The surface our binder covers on 5-carboxymethyl-2-hydroxymuconate Delta-isomerase takes in a short helix, the end of a strand and a stretch of loop rich in aspartate and histidine. Facing it is a 63-residue minibinder of three helices.

Here is the target: MPHLRIEYSPGLAARLDMDGLCRAAHRAMVETGVFPLAGIRVRAFCADHCIVADDHPDNDFAALILTVGAGRTTETLQQAGAHIWDAVRAYLAEPLASPHFALSLDIRESNPDLSWKDTPIHGRLSKKD

And here is the starting binder: SVLTQSELWRRADAGMTKEELIARALKLIARVTRAYREGKITRQQFVMLMGRSLRYLADVLAR

Structure prediction before any mutation:
Amino acid sequence: MPHLRIEYSPGLAARLDMDGLCRAAHRAMVETGVFPLAGIRVRAFCADHCIVADDHPDNDFAALILTVGAGRTTETLQQAGAHIWDAVRAYLAEPLASPHFALSLDIRESNPDLSWKDTPIHGRLSKKD
Amino acid sequence: SVLTQSELWRRADAGMTKEELIARALKLIARVTRAYREGKITRQQFVMLMGRSLRYLADVLAR
């Protein structure tokens, strides 16, 4: 872990390359220096149905949920979150300039007593060659 | 009392002319249509976006 889940409106897919958002977010997560590379997962899901605020037809949203493992201070998570947020806002500058967009990022911490992980990628990336 | 969908849209559109709102709605319809033809959204997503856009345009035309 960390796992970034991106939920978004289909109208946003009509205006932006959503793979590009995933790449911008992944790059920002790596740049924070606080997450193990092998644990990073970025995935995006387009809503088949959604109602945003007043349901204006120009409305779009992107909702980002970053799930992290326990053991980091709030200050560390705030700094990492701010860095990811800045990169995401930069990618989404066009929709953010409109009064018809909603963007959020929430950081959630997994309960270590209720978490199971088996990620052979860690072994591969820890090798020097 | 609870505002209708039309009342919410009218409040959101305050300060814009009917002609401006029609133009914006038609641009949105064109963008949604292009996204569907290019495979960027599914048929179900297209139906949802187009349905809302057409209901909105009908509301604007009736003002």

Every structure and change in binding we discuss is a computed prediction, and none has been observed experimentally. Each round makes one or more swaps in the binder and is compared with the working design, the best so far.

We begin in helix 3 with Q45T. The glutamine rests against target P10 and C46 and hydrogen-bonds to target D48. In the model, the swap seems to disfavor complex formation, so we keep glutamine. The variant cannot be placed reliably on the target; threonine may be too short to span those partners.

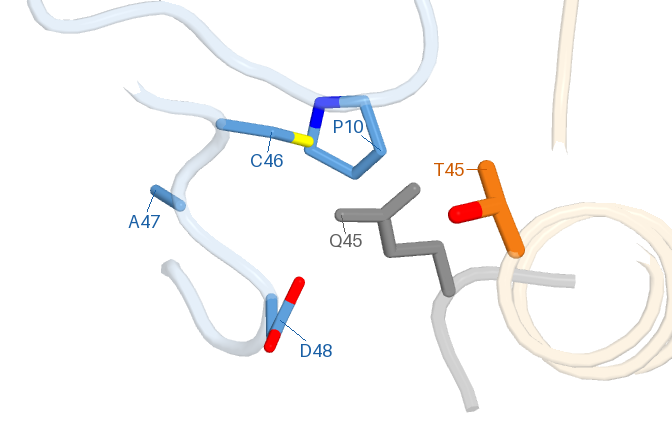
Q45T beside target P10, C46, A47 and D48, with the old side chain gray, the new one orange and target residues blue. In every panel, a dashed line is a polar contact in that particular model; the text counts only contacts that most of the models share.

Next is V32E, in helix 2, where valine makes no lasting contact with the target. The swap strengthens the predicted association and enters the working design. Glutamate finds no steady partner either, but binder L8 now meets target D54, and binder M48 meets target H49. Any benefit is probably indirect.

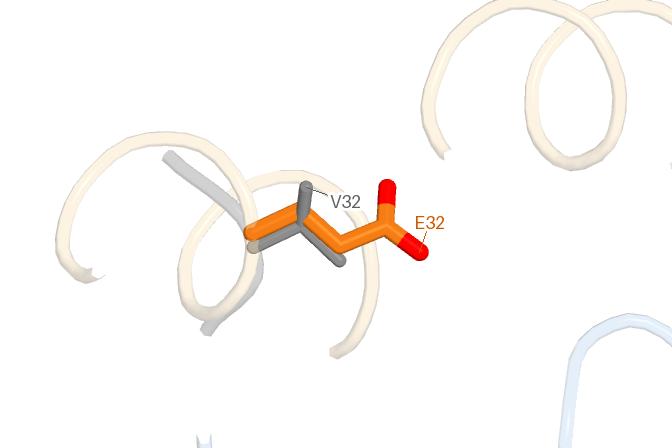
V32E, with no target residue near enough to draw.

Now we combine W9M, I41D and Q44D. The helix 1 tryptophan lies along target D55, H56 and P57 and hydrogen-bonds to the backbone of D54 and D55. The loop isoleucine touches target P10, while the helix 3 glutamine contacts target D48 and hydrogen-bonds to H49. Together the swaps seem to hurt predicted binding badly, and we drop them. No dependable pose emerges. Losing the large ring and adding acids near an acidic surface are both plausible causes.

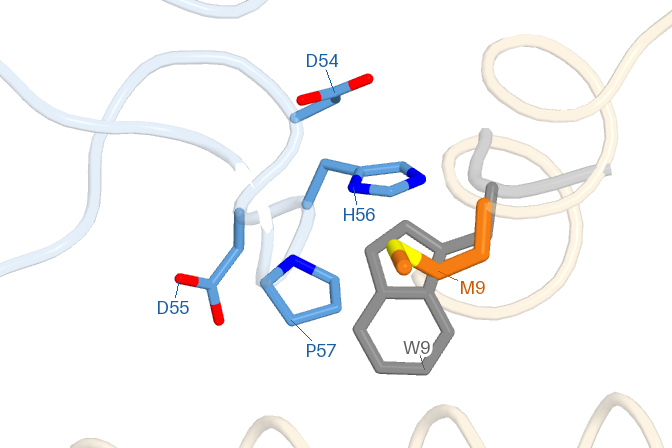
W9M, laid onto the earlier design's pose, with target D54, D55, H56 and P57.

The next round pairs K40Q with M48E. The loop lysine only grazes target A13; the helix 3 methionine sits against target P10 and H49. With both introduced, we get a weaker binder by prediction, and neither stays. Q40 brushes target A13 and A14, while E48 keeps H49 but loses P10. That lost nonpolar contact may matter, though the swaps are not separated.

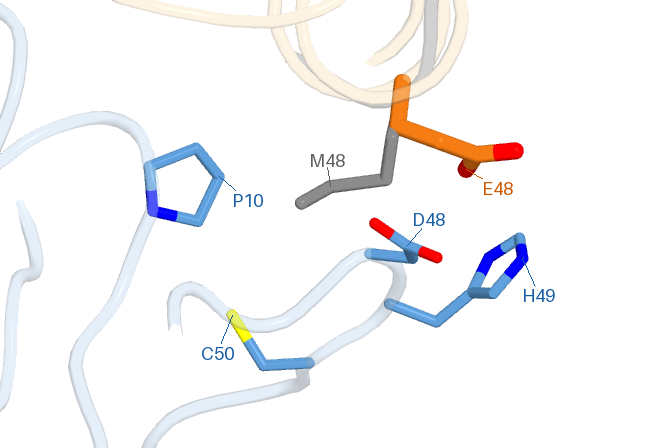
M48E near target P10, D48, H49 and C50.

With L28K we change a helix 2 leucine that leans on target P57. This seems to disfavor the modelled complex strongly, so leucine remains. There is no trustworthy pose to inspect, but lysine may cover the proline ring poorly.

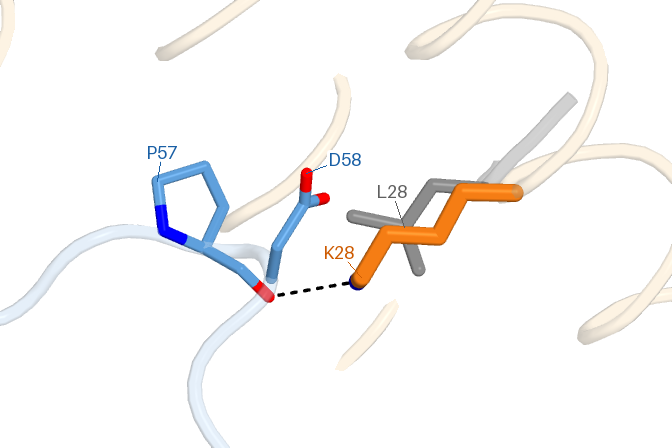
L28K beside target P57 and D58.

Back in helix 3, we try R52K. The arginine lies against target D55 and P57 and forms a salt bridge with D55. The swap strengthens the computed association, and we carry it forward. Lysine keeps those contacts and adds a hydrogen bond to the backbone of target C50, suggesting that its compact charged tip fits this spot better.

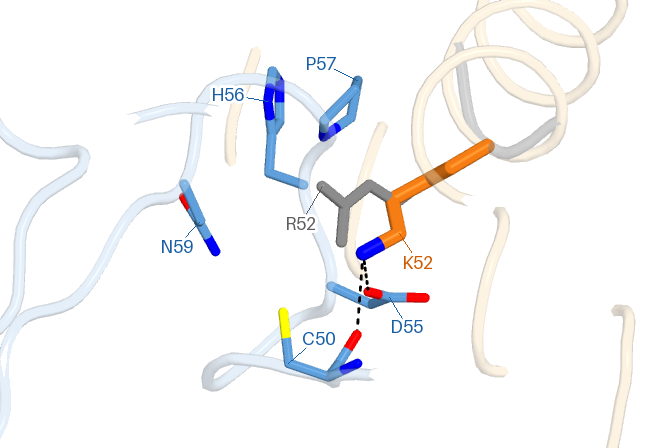
R52K among target C50, D55, H56, P57 and N59.

Now L28R, again replacing the leucine on target P57. It seems to matter little for predicted binding, and the working design stands. Arginine holds P57 and adds a salt bridge to target D58, but binder R24 loses its hydrogen bond to target H56 and its close fit against D58. Gain and loss may cancel. Arginine's broad, flat end might explain why it is tolerated where lysine is not.

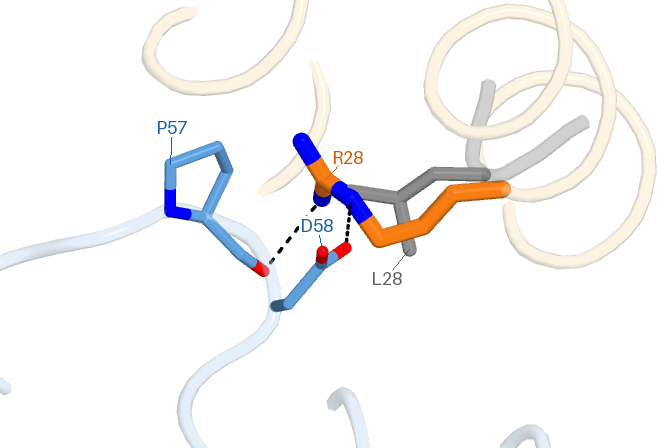
L28R beside target P57 and D58.

We then take L28R together with I29M and K40R. The leucine touches target P57, its neighbor I29 has no steady partner, and K40 skims target A13. With all three in, the model expects a tighter binder, and we keep them. R28 again bridges to target D58, binder R24 again loses its bond to target H56, and M29 makes no lasting contact. R40 hydrogen-bonds to the backbone of target A13 and A14. Since L28R alone was about neutral, those bonds are an appealing explanation, but K40R is never tested alone.

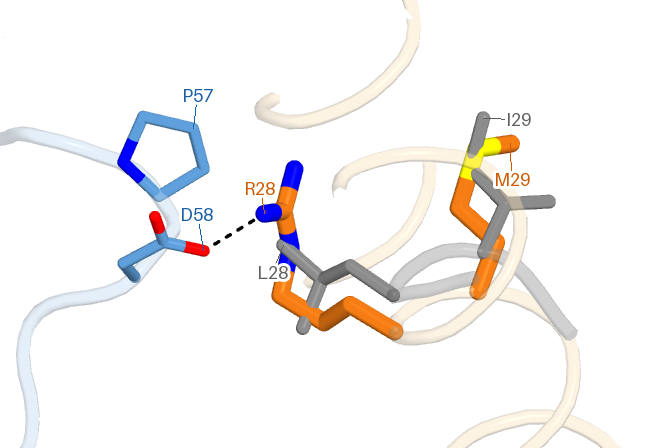
L28R and I29M, with target P57 and D58.

Q45Y returns us to the glutamine that meets target P10, C46 and D48. The swap seems to work heavily against complex formation in the model, and we discard it. No convincing pose is found. With both a shorter and a bulkier residue faring worse, this site probably needs glutamine's particular reach and amide.

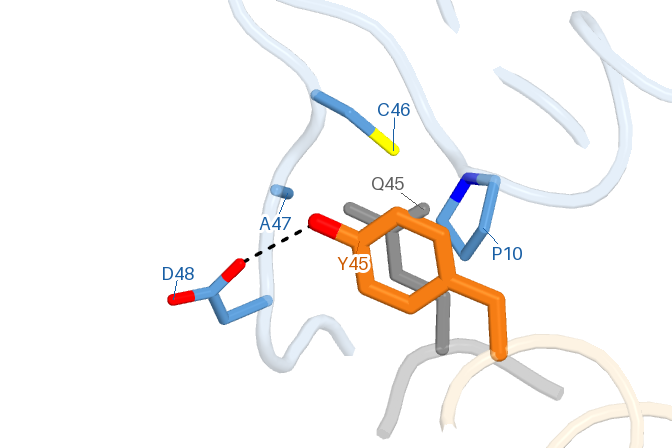
Q45Y beside target P10, C46, A47 and D48.

In helix 2 we now combine R24Y, E32R and A35Q. R24 forms a salt bridge with target D58, E32 just brushes target G11 and A14, and A35 sits against A14. The set greatly weakens the predicted association and is left behind. Y24 trades the bridge for a hydrogen bond, R32 bonds to the backbone of target P57, and Q35 stays on A14. Elsewhere, binder R55 gains a bridge to target D55, binder W9 shifts from target P57 toward D54, and binder D13 loses target H56. Such rearrangement makes blame hard to assign.

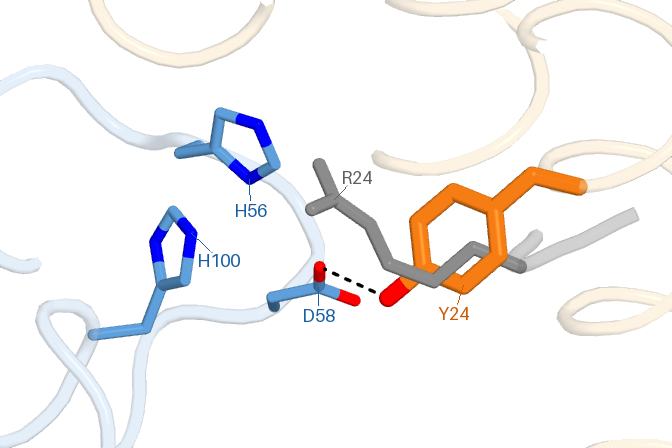
R24Y near target H56, D58 and H100.

R24Q changes only that arginine, the one paired with target D58. It seems to hurt computed binding severely, so arginine stays. Glutamine hardly reaches D58. Like tyrosine, it is uncharged, which suggests that the salt bridge is what counts here.

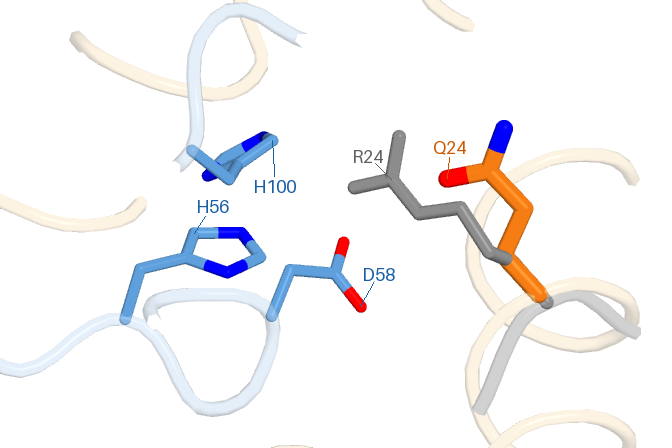
R24Q near target H56, D58 and H100.

Next come E19A and S53D. The helix 2 glutamate has no stable target contact, and the helix 3 serine only skims target P57. Once both are introduced, the binder is predicted to be tighter, and they join the working design. A19 still has no partner and D53 still just skims P57, so the contacts do not explain the gain.

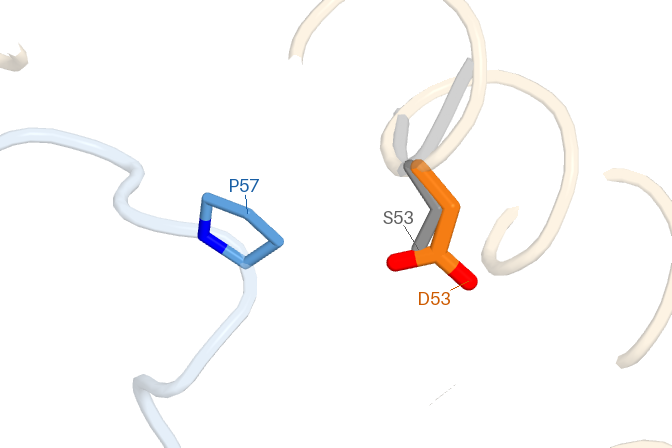
S53D beside target P57.

We follow with R28F and M48A. The arginine touches target P57 and bridges to D58; the methionine covers target P10 and H49. The pair seems to disfavor the predicted complex sharply, and we keep neither. The model cannot settle on a pose. Losing the charge, losing methionine's bulk, or both could be responsible.

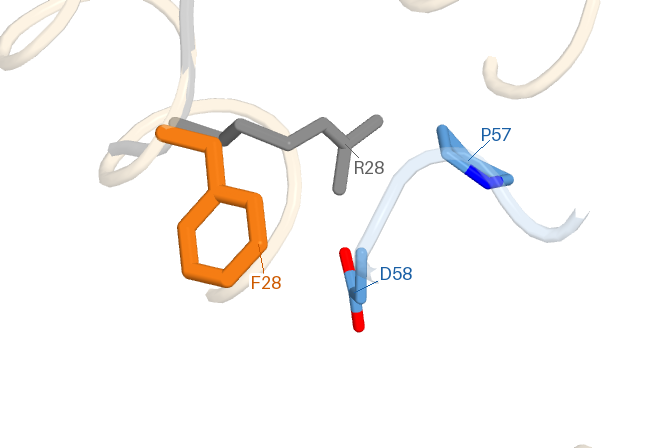
R28F beside target P57 and D58.

R28Y alters that same arginine, on target P57 and D58, by itself. It greatly weakens the modelled association and is set aside. Tyrosine touches D58 but gives up the bridge and P57. Binder L8 gains target D54, while binder K52 loses target P57 and binder W9 loses its bond to the target D55 backbone. Since uncharged leucine was acceptable, poor fit around the proline seems a better explanation than charge alone.

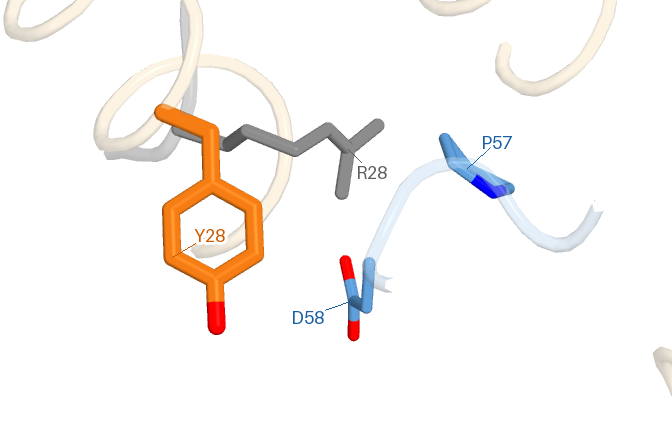
R28Y beside target P57 and D58.

Now we pair A35F with Q44N. The alanine rests on target A14, and the glutamine contacts target D48 and hydrogen-bonds to H49. These seem to hurt predicted binding a great deal, so both are dropped. F35 spreads over target A13 and A14, and N44 loses the H49 bond. Despite small gains elsewhere, binder R40 loses its backbone bonds and binder I41 leaves target P10. The ring may push the binder's loop away, though the shorter amide could also contribute.

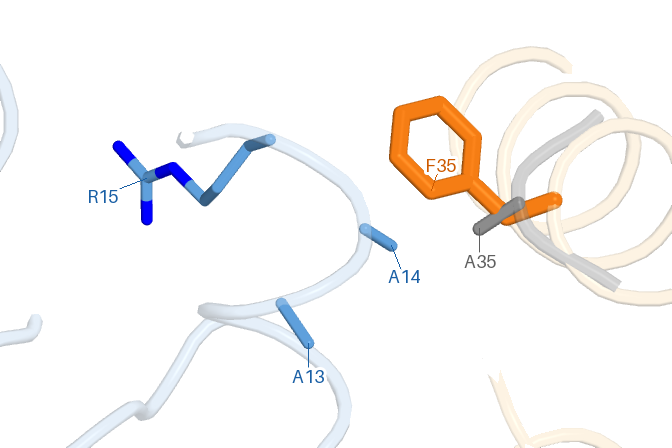
A35F against target A13, A14 and R15.

R31N replaces a helix 2 arginine that lies against target A14 and R15, close to R15's like charge. With it in place, we have a weaker binder in the model, and arginine is retained. Asparagine only grazes A14, although binder L8 picks up target D54. The long side chain's contact apparently outweighs any repulsion.

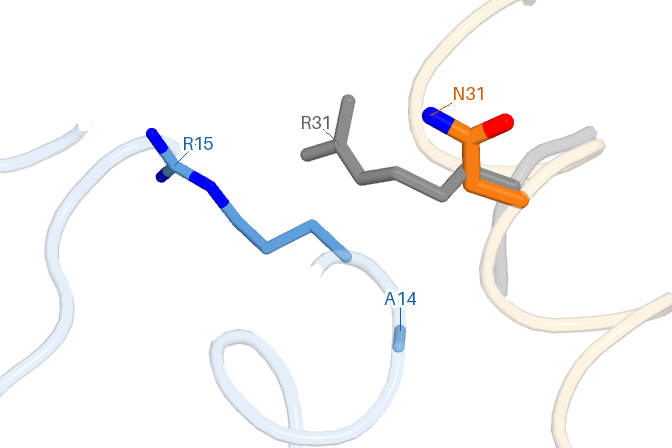
R31N near target A14 and R15.

The best design overall therefore carries E19A, L28R, I29M, V32E, K40R, R52K and S53D. It is predicted to bind far better than the start, with a confidently modelled interface.

Here is its sequence: SVLTQSELWRRADAGMTKAELIARALKRMARETRAYREGRITRQQFVMLMGKDLRYLADVLAR

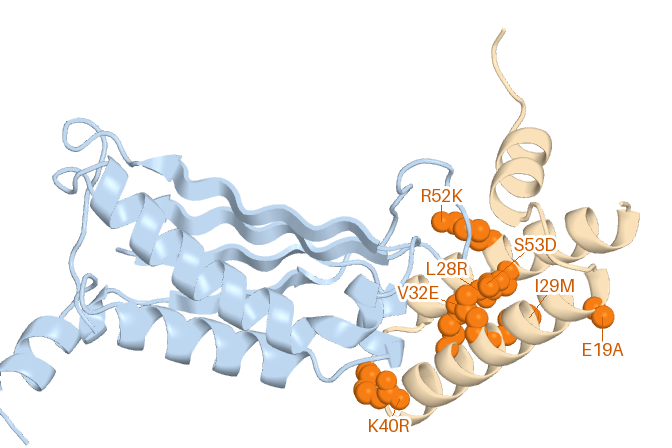
The final complex, with the target pale blue, the binder pale orange and side chains that differ from the start as orange spheres.

So what does this target want? Along its acidic loop, the predictions favor positive charge: binder R24 and R28 facing target D58, and K52 facing target D55 and the C50 backbone. They favor covering target P57, a job shared by binder W9, R28, K52 and Y56. Around target P10, the best design keeps nonpolar I41, M48 and L49, with glutamines at binder positions 44 and 45 bonding to target H49 and D48. At the target's short helix, it uses long arginines at 31 and 40 and a small alanine at 35.

The predictions argue against removing the charge at binder position 24, putting lysine or tyrosine at 28, shortening 31, or replacing Q45 with threonine or tyrosine. More tentatively, since these came only in combination, avoid losing W9, placing acids at 41, 44 or 48, shrinking 44 or 48, and adding bulk at 35.